The target is an SHSP (small heat shock protein) domain-containing protein from Agaricales fungi, possibly just one domain of it.

Target sequence: MNCRADPSLYTLMVAALPPSITSDMVTISANKGDRLRINAQAWGGENAAHYEWQVSFPPRDVDLSRVQARFENGGLTVRVPRFSRW

The starting design is a 93-residue minibinder: GSKYKFSVTFRIIKTKKGIKIERIRNPNEPPDFKSVPLEVEESKDGKSVKVKILVYKDEEARKKGKPLKEKEITIELEDENDEILILIFFPKN

Predicted complex (target, then binder):
């Protein structure tokens, strides 16, 4: 997983997901807004394929309520907006 | 790929008294989209929560307990008073 940091946005990129993983299988979770987890898990419970990535951000740097995700060309892109400083 | 995207957000609040679940309605969420409840269970050691995500076709299916899709994820708690935001994405049905 690669991360690009721009002044207003972090872009997280995960390449080469299996074809069986579609965008509706992605769940993003965050603890108190500092750690973001990306879970890609096929529906169907305990026998489903499962992938997980974690990223920790500096305190108060990101607004995880505004996270967007796109699934294109077998890759997952997650856009994490940064707060303006003040 | 998806043509239309929205998310449903839940806040899971860990307190000394237990687990509280709040749904945060997002501005781009369809107004009648009510069919993604969470079931949350705290681990015996208090260090994680198990979150079962249930997707129903409609309200009738939800009342009958017949989910269209389900999955389960485990999330580590960072302290005894943690909050977890969970975003579930629905790019197009």
């Amino acid at each position: 997983m690669n991360c690009r940091a721009d002044p207003s946005l972090y872009t997280l990129m995960v390449a080469a997901l299996p074809p069986s993983i579609t965008s509706d299988m992605v769940t993003i979770s965050a603890n108190k807004g500092d750690r973001l987890r990306i879970n890609a898990q096929a529906w169907g419970g305990e026998n489903a394929a499962h992938y997980e990535w974690q990223v920790s951000f500096p305190p108060r740097d990101v607004d995880l309520s505004r996270v967007q995700a796109r699934f294109e060309n077998g890759g997952l892109t997650v856009r994490v907006p940064r707060f303006s400083r003040w | 790929g998806s043509k239309y995207k929205f998310s449903v957000t839940f806040r899971i609040i860990k307190t000394k008294k237990g687990i509280k679940i709040e749904r945060i309605r997002n501005p781009n969420e369809p107004p009648d989209f009510k069919s993604v409840p969470l079931e949350v269970e705290e681990s015996k050691d208090g260090k994680s929560v198990k979150v079962k995500i249930l997707v129903y076709k409609d309200e009738e299916a939800r009342k009958k307990g017949k989910p269209l899709k389900e999955k389960e994820i485990t999330i580590e708690l960072e302290d005894e008073n943690d909050e977890i935001l969970i975003l579930i994405f629905f790019p197009k049905n």

The site centres on the target strand from V26 to N31, which pairs backbone to backbone with binder strand 6. Binder strands 4 and 5 gather around target W43, and the target stretch from L64 to E72 offers further surface. All structures here are computed, and every verdict on binding comes from a prediction rather than a measurement.

Binder K71, on strand 5, hydrogen bonds to target T27 and the M25 backbone while resting against W43. Does K71H improve the modelled fit with the target?

Result: No, predicted binding worsens greatly, and no reliable complex emerges. Histidine probably lacks the reach to make lysine's hydrogen bonds.

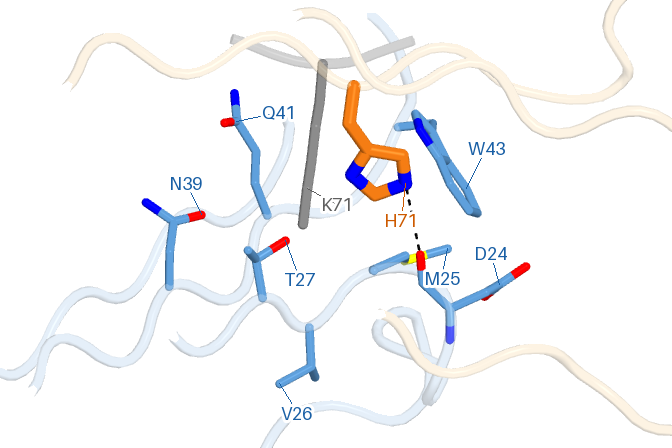
K71H, with the old side chain in gray, the new one in orange, and target residues including M25, T27 and W43 in blue. In every panel, a dashed line is a polar contact in that particular model; the discussion ignores those that don't recur across predictions.

Where does K71L, which puts a nonpolar residue in place of the same lysine, land relative to the best design so far?

Result: Far below it in predicted binding, with no dependable placement on the target. Both substitutions suggest that this position needs lysine's long chain and charged tip.

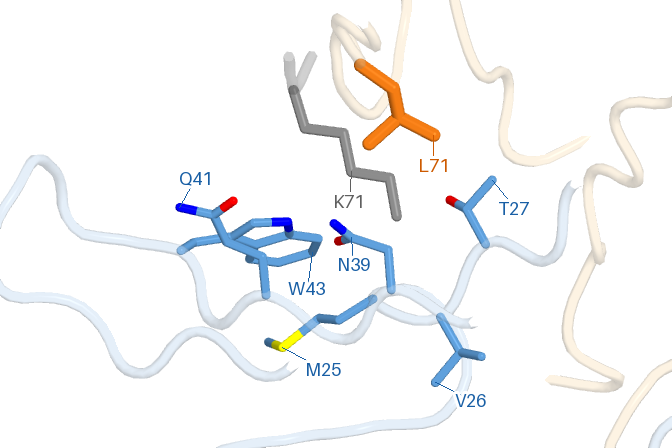
K71L beside target M25, T27 and W43.

Binder L77 lies in a loop and only grazes target N31. Does the L77Q variant lose or gain predicted affinity?

Result: It loses a great deal, and its docking becomes uncertain. So faint a contact cannot explain this; the leucine may support the binder's own loop.

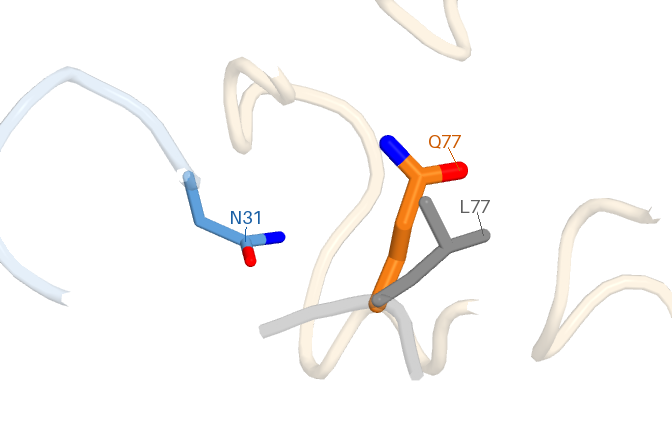
L77Q near target N31, with the variant laid onto the earlier design's pose.

Binder L85, on strand 6, pairs its backbone with target A30. In which direction does L85Q shift predicted affinity?

Result: Downward, leaving no trustworthy bound arrangement. Glutamine has the same backbone groups, so the loss of a nonpolar side chain is the likelier cause.

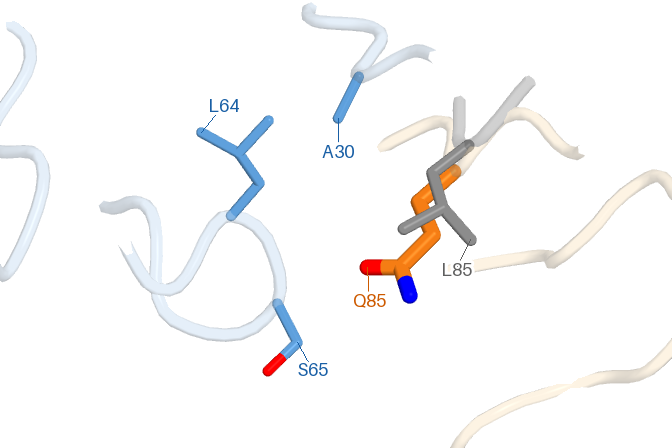
L85Q with target A30, L64 and S65.

Binder loop residue D79 forms a salt bridge with target K32. Is D79Y harmful or helpful to the modelled complex?

Result: Neither; it is roughly neutral and is not kept. Tyrosine lies against target K32 and G33, perhaps making up for the lost charge pair.

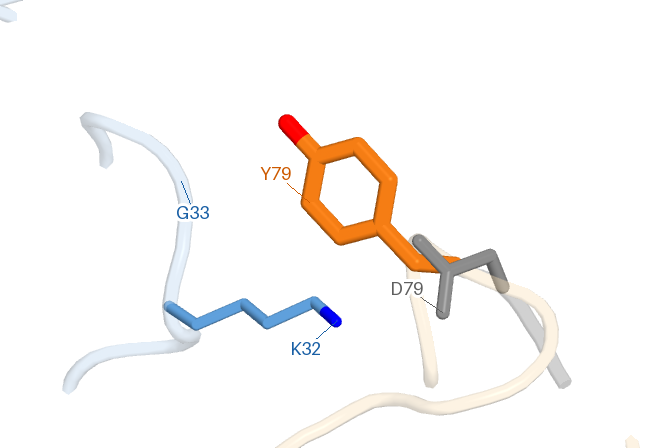
D79Y by target K32 and G33, with the old binder laid onto the new pose.

Binder K69, on strand 5, forms a salt bridge with target D24 and leans on W43. How would K69M change the interaction?

Result: It is predicted to weaken it sharply, and the binder cannot be placed with confidence. Methionine is long but uncharged, which suggests that lysine's amino group matters in this design.

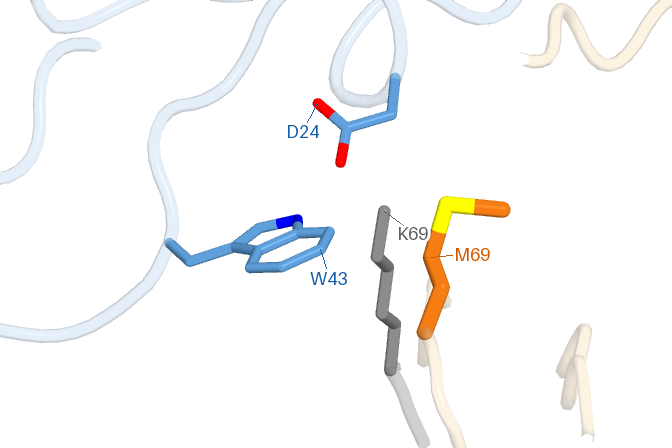
K69M with target D24 and W43.

Binder F89, on strand 6, touches target I28 and A69. Does F89L improve complementarity at the interface?

Result: Yes, predicted binding improves, and F89L is carried forward. Leucine contacts target S23 and V26, while binder I53 gains contact with target T27 and binder L85 with target L64. The smaller side chain may let the surfaces settle together. Binder K69 loses its salt bridge, so that bond alone may not explain the K69M result.

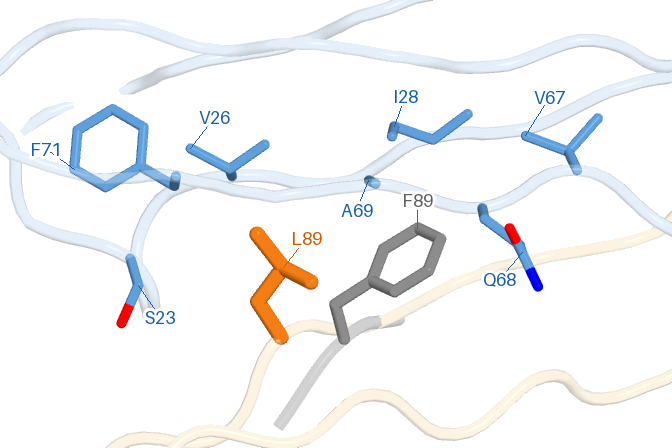
F89L among target S23, V26, I28 and A69.

Binder K5 sits in a loop with no lasting target contact. Where does the K5N variant land relative to the best design so far?

Result: Above it in predicted binding, so K5N joins F89L. Asparagine hydrogen bonds to the backbone of target A69 and F71, and binder K71 gains a bond to the target D24 backbone. A short amide seems well suited to anchoring this loop on exposed backbone.

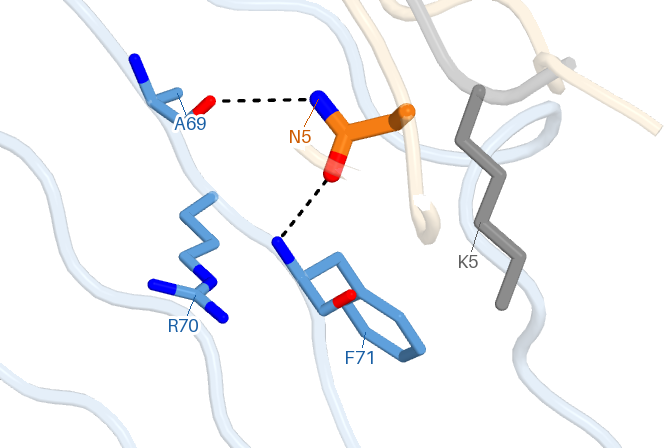
K5N alongside target A69, R70 and F71.

Binder D79 still pairs with target K32. Does D79H cost or add predicted affinity?

Result: Neither, and aspartate stays. Histidine makes no persistent contact, and binder D82 loses its hydrogen bond to target N31. As with tyrosine, the salt bridge appears dispensable.

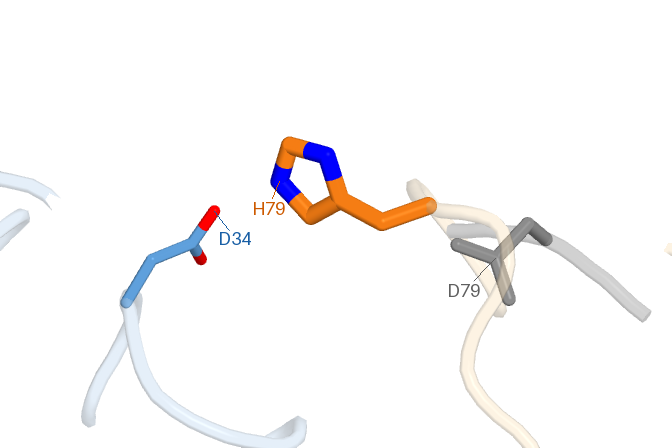
D79H near target D34, with the old binder laid onto the new pose.

Binder E78, in the same loop, touches target N31 and forms a salt bridge with R35. Which way does E78Y move predicted affinity?

Result: Neither way appreciably, so it is not adopted. Tyrosine spreads over target N31, D34 and R35, plausibly trading charge attraction for packing of similar value.

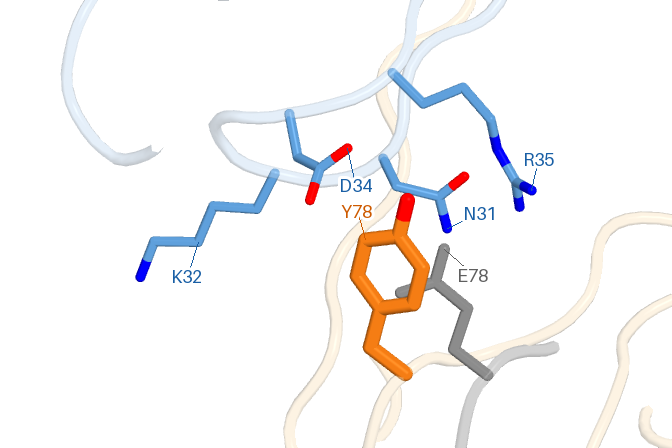
E78Y with target N31, D34 and R35.

Binder N5 holds the backbone of target A69 and F71. Is N5Y harmful or helpful?

Result: Very harmful, by prediction. Tyrosine rests on target F71 without asparagine's hydrogen bonds, and binder E83 loses its backbone pairing with target K32. Although binder D82 gains a salt bridge to that lysine, the bulky ring probably unsettles the wider interface.

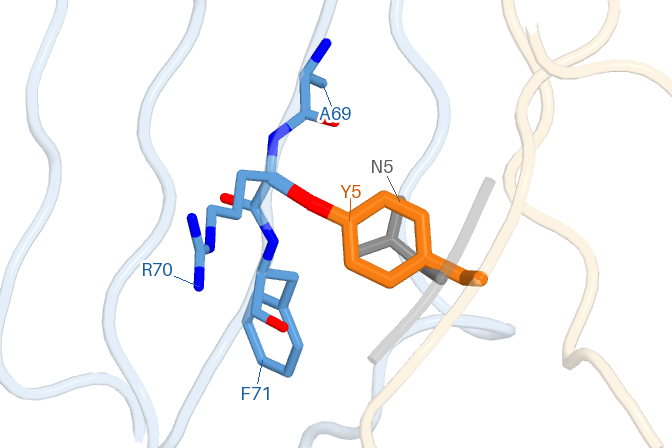
N5Y alongside target A69, R70 and F71.

Binder V55, on strand 4, sits against target W43. How would V55M change the interaction?

Result: It is expected to weaken it. Methionine still touches target W43, but binder N5 and K71 lose their bonds to the backbone of target A69 and D24, respectively. The longer side chain may nudge the binder out of position.

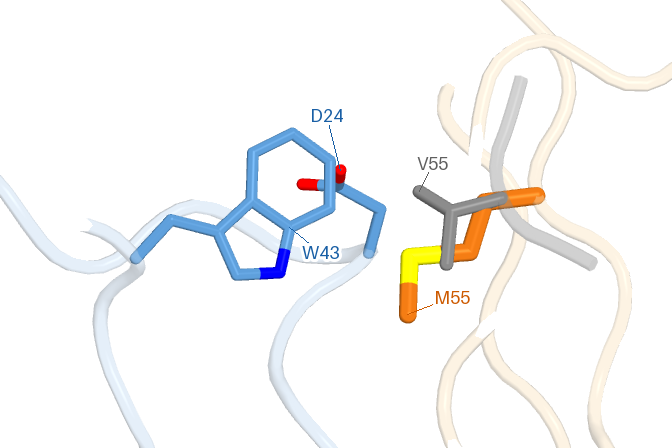
V55M with target D24 and W43.

Binder L89 now nestles against target S23, V26 and A69. Does L89N improve the fit?

Result: No, predicted binding is far worse. Asparagine bonds to the target V26 backbone, but leucine's packing disappears, as do the bonds from binder N5 to target A69 and F71. This largely nonpolar patch seems to prefer leucine to either an amide or a larger ring.

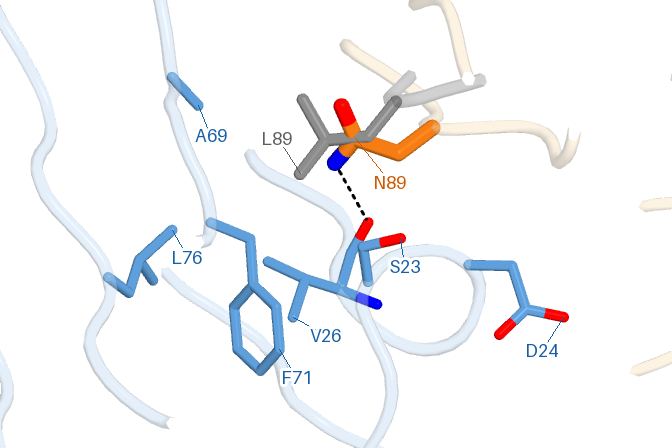
L89N among target S23, V26, A69 and F71.

N5E puts an acid in place of the binder amide that bonds to target A69 and F71. Where does this variant land relative to the best design so far?

Result: Below it in predicted binding. Glutamate keeps a bond to the target F71 backbone and reaches S23, but lets go of A69. Its extra length and charge probably suit this backbone less well.

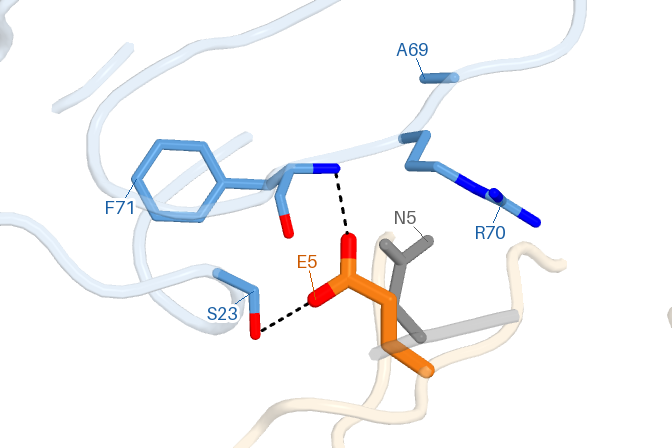
N5E with target S23, A69 and F71.

Binder I73, on strand 5, only brushes target T27. Does the I73L variant lose or gain predicted affinity?

Result: Neither, and isoleucine remains. Leucine makes fuller contact with target T27, while binder K71 loses its bond to the target D24 backbone. These similar nonpolar residues appear interchangeable here.

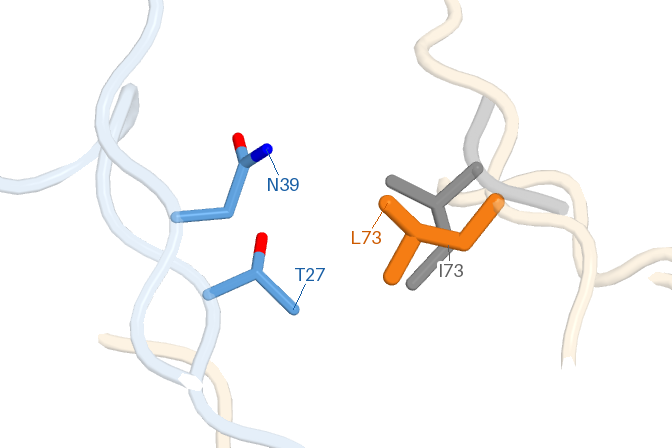
I73L near target T27 and N39.

V55E replaces the binder valine that touches target W43 with a charged residue. In which direction does predicted affinity shift?

Result: Downward. Glutamate gives up the tryptophan contact and lies against target D24, where the like charges probably repel. Together with V55M, this points to a compact nonpolar side chain.

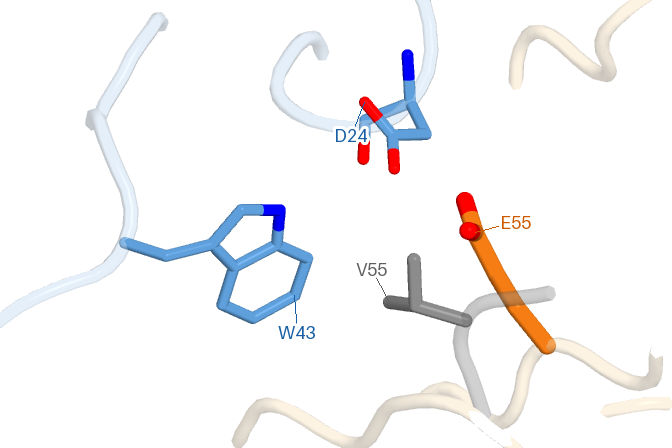
V55E with target D24 and W43.

Binder I88, on strand 6, has no consistent contact with the target. Is I88Q harmful or helpful to the modelled complex?

Result: Helpful, and the mutation is kept. Glutamine hydrogen bonds to target T27 and the backbone of D24 and V26, apparently using polar partners that isoleucine cannot. Binder Y4 also gains contacts with target Q68, A69 and R79, although some others go, including the bond from binder K71 to the target D24 backbone.

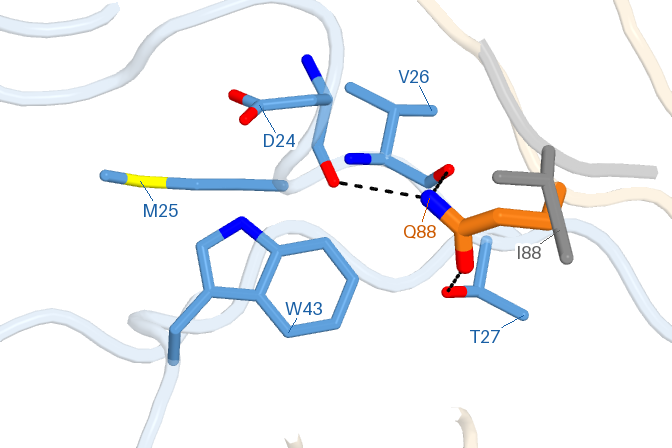
I88Q with target D24, V26 and T27.

The best design overall combines K5N, I88Q and F89L, and its predicted binding is far better than that of the start.

Final sequence: GSKYNFSVTFRIIKTKKGIKIERIRNPNEPPDFKSVPLEVEESKDGKSVKVKILVYKDEEARKKGKPLKEKEITIELEDENDEILILQLFPKN

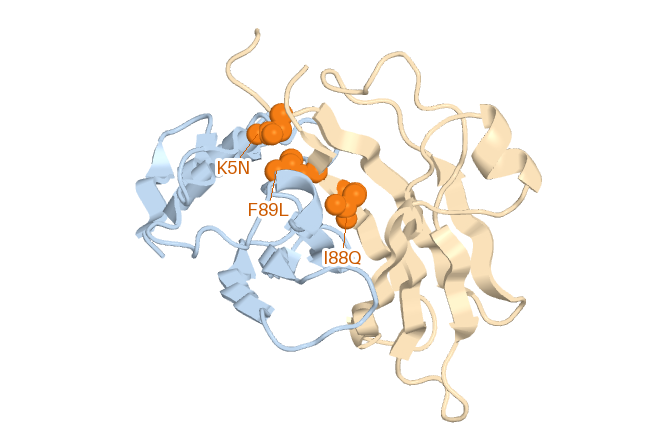
The whole final complex, with the target in pale blue, the binder in pale orange and the side chains changed by K5N, I88Q and F89L as orange spheres.

For this target, the predictions favor a binder strand whose positions 83, 85, 87 and 89 pair with the backbone of target K32, A30, I28 and V26. Along that binder strand, they favor leucines at 85 and 89 for nonpolar packing and glutamine at 88 for hydrogen bonding. Around target W43, the binder does best with a compact valine at 55 and long, positive lysines at 69 and 71. A short, neutral amide at binder position 5 suits the target backbone near F71, and binder L77 is worth keeping despite its slight contact.

Binder positions 73, 78 and 79 tolerate the mutations tried. The predictions argue against polar replacements for the binder leucines at 77, 85 and 89, against removing the lysines at 69 and 71, and against extra bulk or negative charge at 5 and 55.